Researcher: The target is a DUF4232 domain-containing protein from Luteipulveratus: MGYREMVITATNVGPVRCTLTGHATLALADENGGAIKGQQLPRVPMMDDKLVAAERHRLAPGKSAQVYLAWRGESAIAGLPQVKSLRMIATKGSALAPVTLTAHSLPIDIVQGSTFAISGWRAVPERH

The starting nanobody binder, numbered sequentially, is: QVQLQESGGGLVQAGGSLRLSCAASGSTISLYSVTWYRQAPGKQREWVATMYISGSPSYASSVEGRFTLSRDNAKNTVYLQMNSLKPEDTAVYYCNLNTILEDYWGQGTQVTVSS

Modeller: All structures and binding effects here are computed, not measured in a laboratory.

Researcher: The first trial combines Ser33Arg and Thr35Ile in the binder's CDR1. Ser33 rests against the target's Gln39, and Thr35 hydrogen-bonds to the backbone of its Gly113. Is predicted binding worse or better?

Modeller: Much worse, with no reliable binding arrangement. Arginine adds bulk and isoleucine cannot make that hydrogen bond, so either could be responsible. The starting design remains our template.

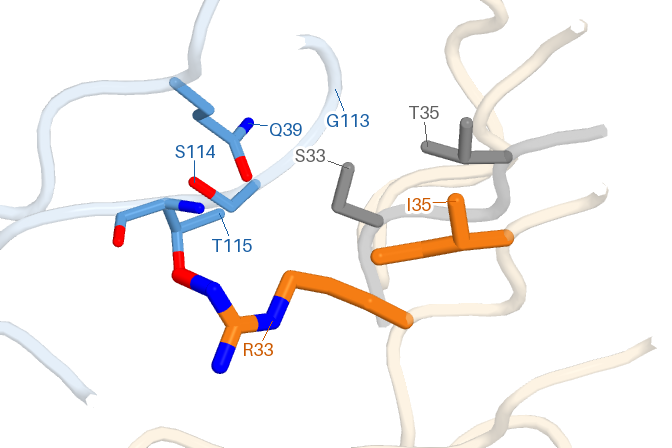
Ser33Arg and Thr35Ile near target Gln39, Gly113 and Thr115, with old side chains gray, new ones orange and target residues blue. Here and below, any dashes link polar atoms that lie close in one sampled model; only those that persist from model to model count as bonds in the text.

Researcher: Thr50 in CDR2 only grazes target Gly113. Is Thr50Gly likely to reinforce the interaction?

Modeller: No, it likely undermines it badly, leaving no dependable pose. So faint a contact doesn't explain that; threonine may support the binder's own structure.

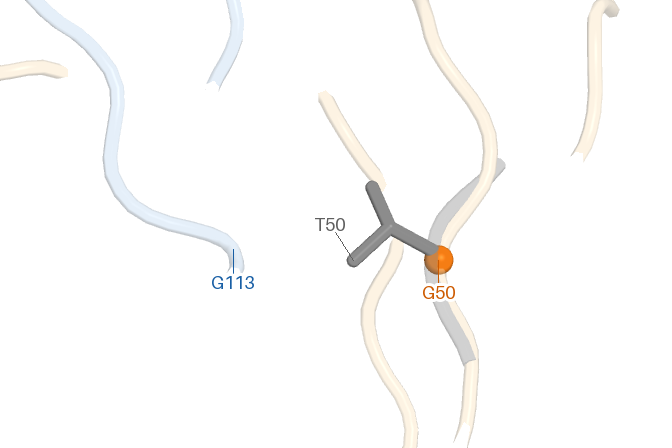
Thr50Gly beside target Gly113, overlaid on the template's pose.

Researcher: Next come Ile53Phe, Asn98Glu and Ile100Val. Ile53's backbone bonds to target Gln39. In CDR3, Asn98 hydrogen-bonds to target Gly113 and Thr115, while Ile100 nestles against a patch including Tyr3, Pro45, Trp71 and Phe116. How does predicted affinity change?

Modeller: It drops sharply, and the placement becomes uncertain. Glutamate cannot donate hydrogen bonds as asparagine does, but the mutations' effects are inseparable here.

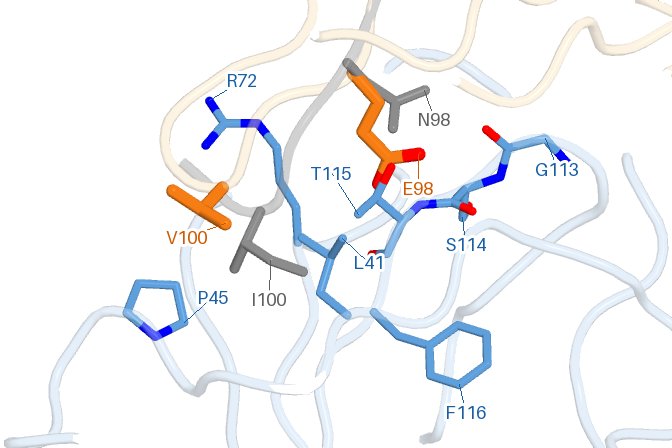
Ile100Val and Asn98Glu near target Pro45, Gly113, Thr115 and Phe116, overlaid on the template's pose.

Researcher: Thr99 brushes target Arg72 and Thr115. Is modelled binding worse or better with Thr99Arg?

Modeller: Far worse, without a convincing complex. A long side chain may crowd the target or distort CDR3.

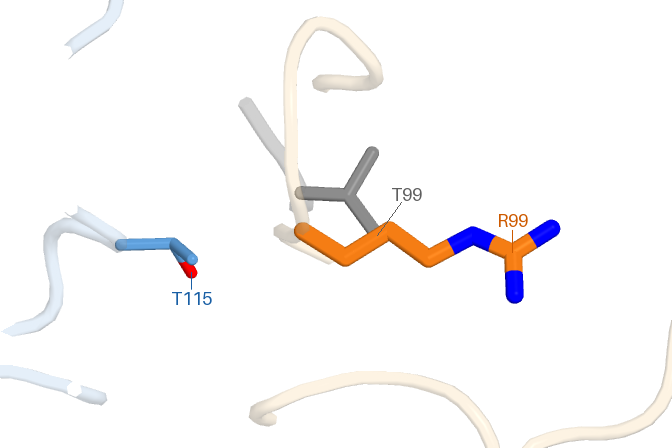
Thr99Arg beside target Thr115, overlaid on the template's pose.

Researcher: Is Ile100Phe, where isoleucine meets the target's Pro45 and Trp71 patch, likely to reinforce the interaction?

Modeller: No, it likely weakens it greatly, and no clear pose emerges. The patch is largely hydrophobic, but may lack room for a rigid ring.

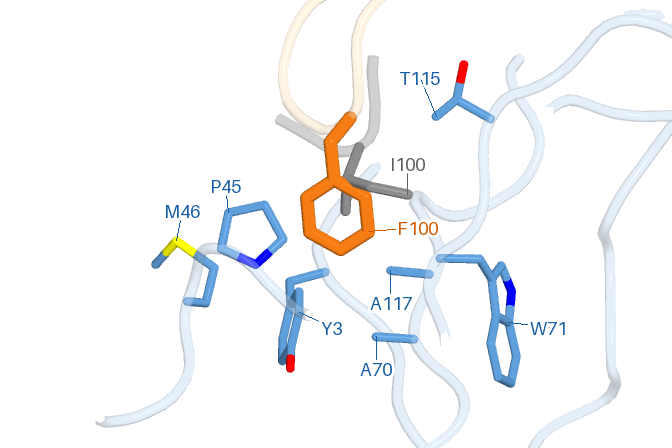
Ile100Phe among target Tyr3, Pro45, Trp71 and Thr115.

Researcher: How does Thr35Asn, at the hydrogen bond to target Gly113, change affinity?

Modeller: It probably raises it. Asn35 keeps that bond and the close contact, and the binder's Ser33 gains a hydrogen bond to target Thr115. The amide may fit the exposed loop backbone better. This becomes the template.

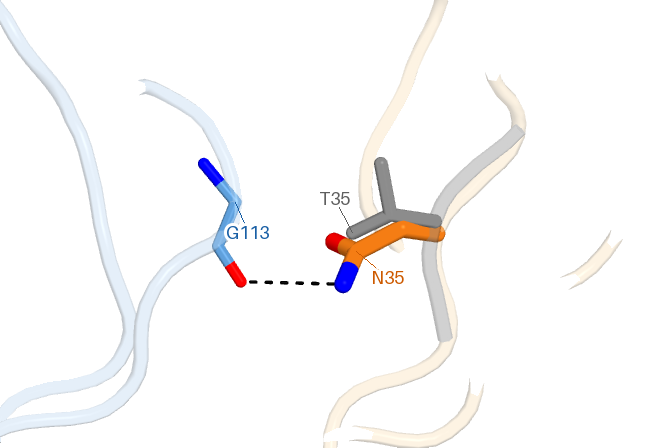
Thr35Asn beside target Gly113.

Researcher: Now Tyr52Phe, Leu101Phe and Asp103Asn. Tyr52 lies against target Gly38 and Gln39, Leu101 against Pro45, and Asp103 against Arg72, near the like-charged Glu74. Is predicted binding worse or better?

Modeller: Neither; about unchanged. Phe52 and Asn103 retain their packing, while Phe101 adds target Tyr3 and Met46 and a backbone bond to Arg72. The extra contacts bring no evident net benefit, so the template stays.

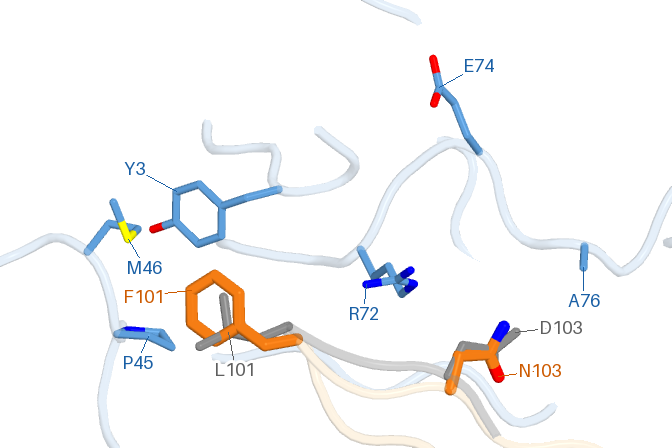
Leu101Phe and Asp103Asn near target Tyr3, Pro45, Met46, Arg72 and Glu74.

Researcher: Take Ser33Thr, Tyr52Ile and Ile100Val. Ser33 touches target Gln39 and bonds to Thr115, Tyr52 covers Gly38 and Gln39, and Ile100 sits on the hydrophobic patch. Is the interaction likely to be reinforced?

Modeller: Yes, likely reinforced. Thr33 preserves serine's contacts, and Ile52 keeps Gln39. Val100 lets go of target Ala117 but gains a backbone bond to Arg72. The binder's Trp47 and Ser58 now reach target Lys37, and Thr50 settles against Gly113. Smaller residues at 52 and 100 may allow closer seating, though no mutation earns credit alone. All three enter the template.

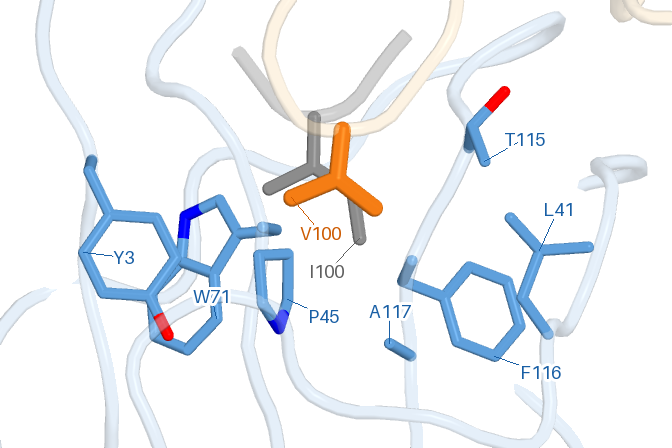
Ile100Val among target Tyr3, Pro45, Trp71 and Phe116.

Researcher: What about Leu31Ile, Thr33Ser and Val100Ile? Leu31 has no lasting target contact, Thr33 bonds to target Thr115, and Val100 occupies the patch. How does affinity change?

Modeller: It probably falls steeply. Ile31 stays clear of the target, Ser33 lacks the Thr115 bond, and Ile100 trades Thr115 for Ala70. Losing hold of that strand may matter, but Ser33 and Ile100 both serve in earlier templates, so context or Ile31 could be responsible.

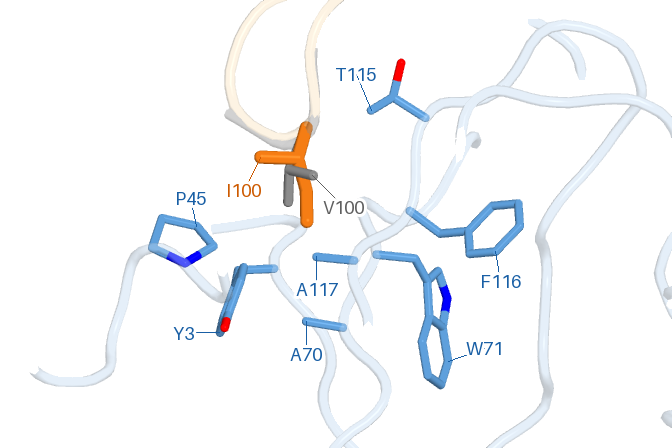
Val100Ile among target Pro45, Ala70, Trp71 and Thr115.

Researcher: Thr99's backbone now hydrogen-bonds to target Arg72. Is predicted binding worse or better with Thr99Trp?

Modeller: Much worse, with no trustworthy placement. Arginine and tryptophan differ chemically but are both large, suggesting limited space here.

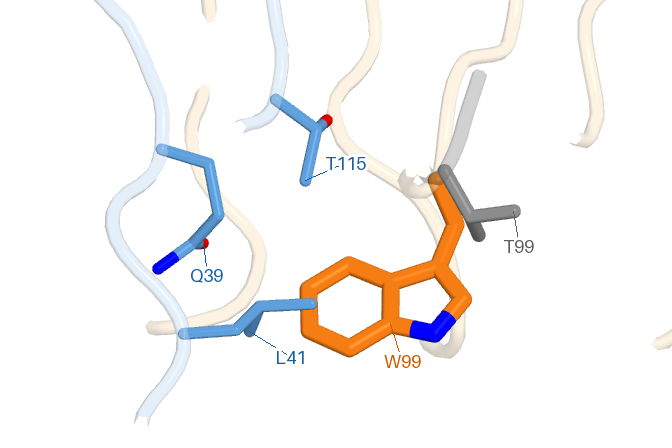
Thr99Trp near target Gln39, Leu41 and Thr115, overlaid on the template's pose.

Researcher: Consider Asn98Val, Thr99Asn and Asp103Gly. Asn98 bonds to target Gly113 and Thr115, Thr99 bonds to Arg72, and Asp103 now forms a salt bridge with Arg72. Is the interaction likely to be reinforced?

Modeller: No, likely undermined. All three replacements merely skim the target. The binder's Leu101 and Trp105 gain hydrogen bonds to target Arg72 and Glu74 respectively, apparently too little to offset the lost polar contacts.

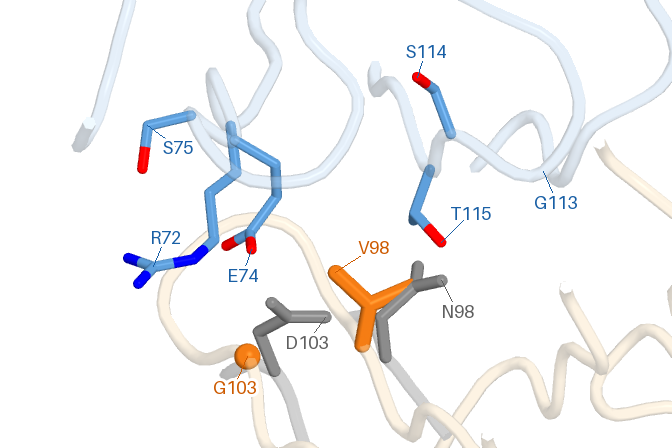
Asn98Val and Asp103Gly near target Arg72, Glu74, Gly113 and Thr115.

Researcher: Next are Ile52Val, Asn98Gly and Thr99Arg. Ile52 touches target Gln39, while Asn98 and Thr99 make those same hydrogen bonds. How does affinity change?

Modeller: It probably drops heavily, and the pose is unresolved. Thr99Arg alone is damaging in an earlier template and may suffice here, though glycine also removes Asn98's amide.

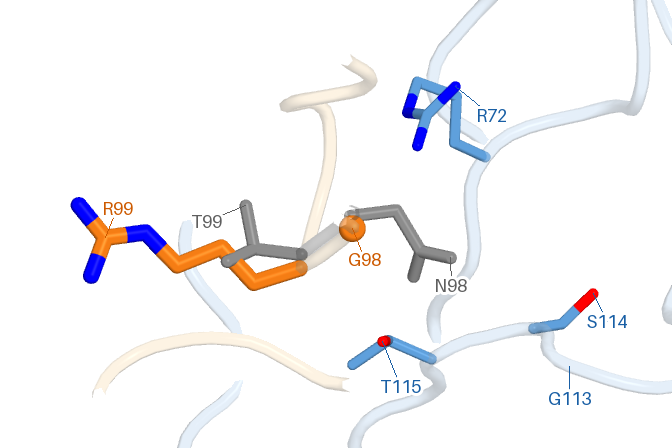
Asn98Gly and Thr99Arg near target Arg72, Gly113 and Thr115, overlaid on the template's pose.

Researcher: Asn98Arg and Asp103Arg replace the partner of target Gly113 and Thr115 and the acid paired with target Arg72. Is modelled binding worse or better?

Modeller: Better. Arg98 gives up asparagine's bonds and instead bonds to Arg72's backbone. Arg103 lies against Arg72 despite their like charges, bonds to target Gly73's backbone and forms a salt bridge with Glu74. The binder's Trp105 also bonds to Glu74, and its Arg45 meets target Ile77. Long, positive hydrogen-bond donors seem to suit this strand end and acidic loop. The pair joins the template, their individual contributions unknown.

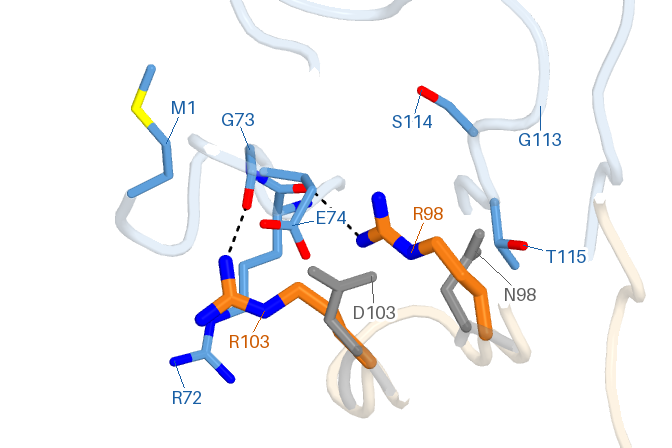
Asn98Arg and Asp103Arg near target Arg72, Gly73, Glu74 and Thr115.

Researcher: Thr50 is again just grazing target Gly113, while Leu101 contacts Tyr3, Pro45 and Met46. Are Thr50Arg and Leu101Glu likely to reinforce the interaction?

Modeller: No, they likely undermine it severely, with no credible docking. Glutamate would put charge on a hydrophobic surface, and position 50 may need threonine's shape. Either could explain it.

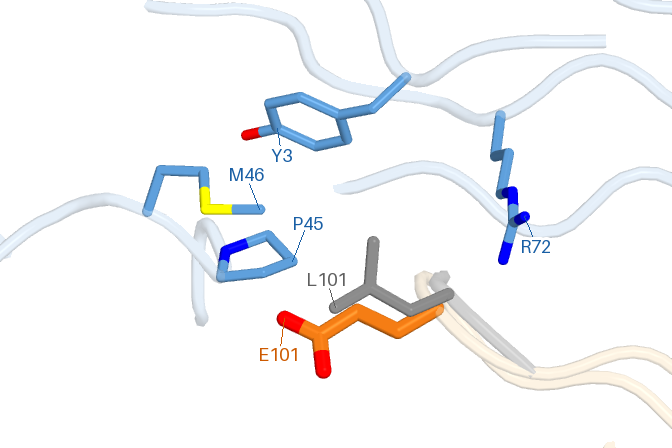
Leu101Glu near target Tyr3, Pro45, Met46 and Arg72, overlaid on the template's pose.

Researcher: Ser58 in CDR2 touches target Lys37, and Arg103 engages Arg72, Gly73 and Glu74. How do Ser58Trp and Arg103Asn change affinity?

Modeller: They probably lower it. Trp58 adds target Gly38, but the binder's Trp47 loses Lys37. Asn103 makes only a hydrogen bond to Glu74, and Arg98 loses its bond to Arg72. The missing salt bridge is a plausible cause, though tryptophan may contribute.

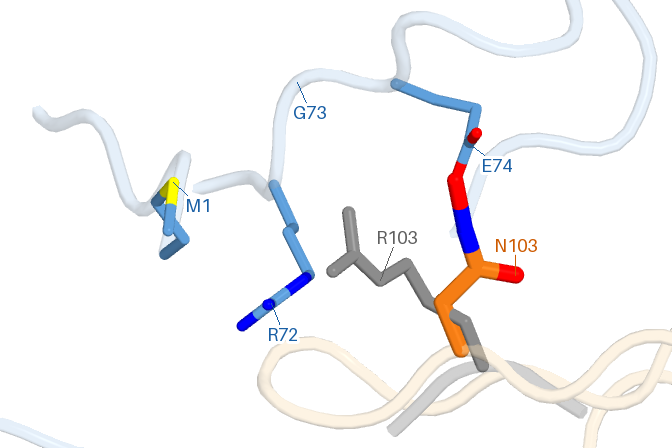
Arg103Asn near target Arg72, Gly73 and Glu74.

Researcher: Asn35 hydrogen-bonds to target Gly113's backbone. Is predicted binding worse or better with Asn35Leu?

Modeller: Far worse, with no well-defined pose. Leucine is similar in size but cannot make the bond. Together with the threonine and isoleucine variants, this suggests position 35 needs a polar group.

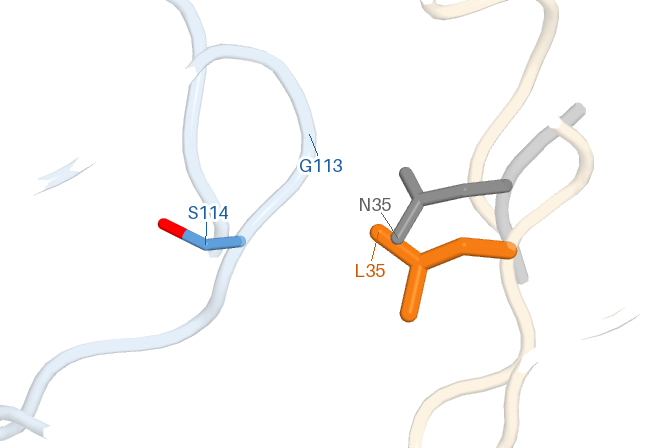
Asn35Leu beside target Gly113 and Ser114.

Researcher: Which design is best overall?

Modeller: The template carrying Ser33Thr, Thr35Asn, Tyr52Ile, Asn98Arg, Ile100Val and Asp103Arg. It has a confidently modelled interface and is predicted to bind far better than the starting design: QVQLQESGGGLVQAGGSLRLSCAASGSTISLYTVNWYRQAPGKQREWVATMIISGSPSYASSVEGRFTLSRDNAKNTVYLQMNSLKPEDTAVYYCNLRTVLERYWGQGTQVTVSS

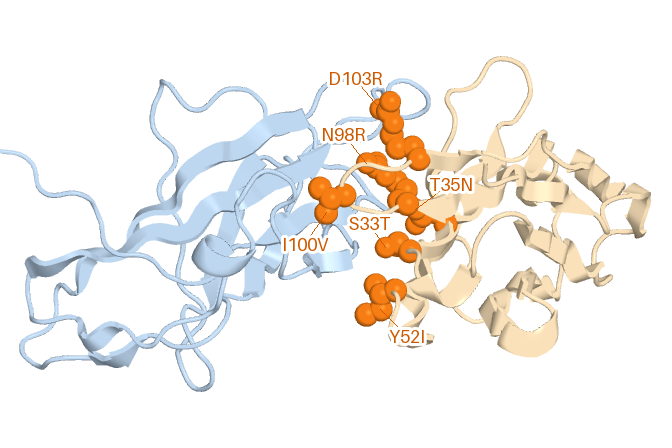
The final complex, with the target pale blue, the binder pale orange and side chains that differ from the start as orange spheres.

Researcher: What does this target want from a binder?

Modeller: The predictions favor small polar residues facing target Gly113 and Thr115, namely asparagine at binder position 35 and threonine at 33, with Ile52 and Ile53 against target Gln39. The hydrophobic surface around target Pro45 suits a compact residue at 100 and a nonpolar one at 101. Arginines at 98 and 103 are favored together, reaching the backbone of target Arg72 and Gly73 and the charge of Glu74. The binder's framework, never mutated here, contributes too: Tyr37, Arg45 and Trp105 meet target Ile77, and Trp47 meets Lys37 and Gln112.

The predictions argue against hydrophobic residues at 35, bulk at 99 and phenylalanine at 100, and more tentatively against an acid at 101. They also favor keeping Thr50 and Thr99, which appear to matter despite touching the target so little.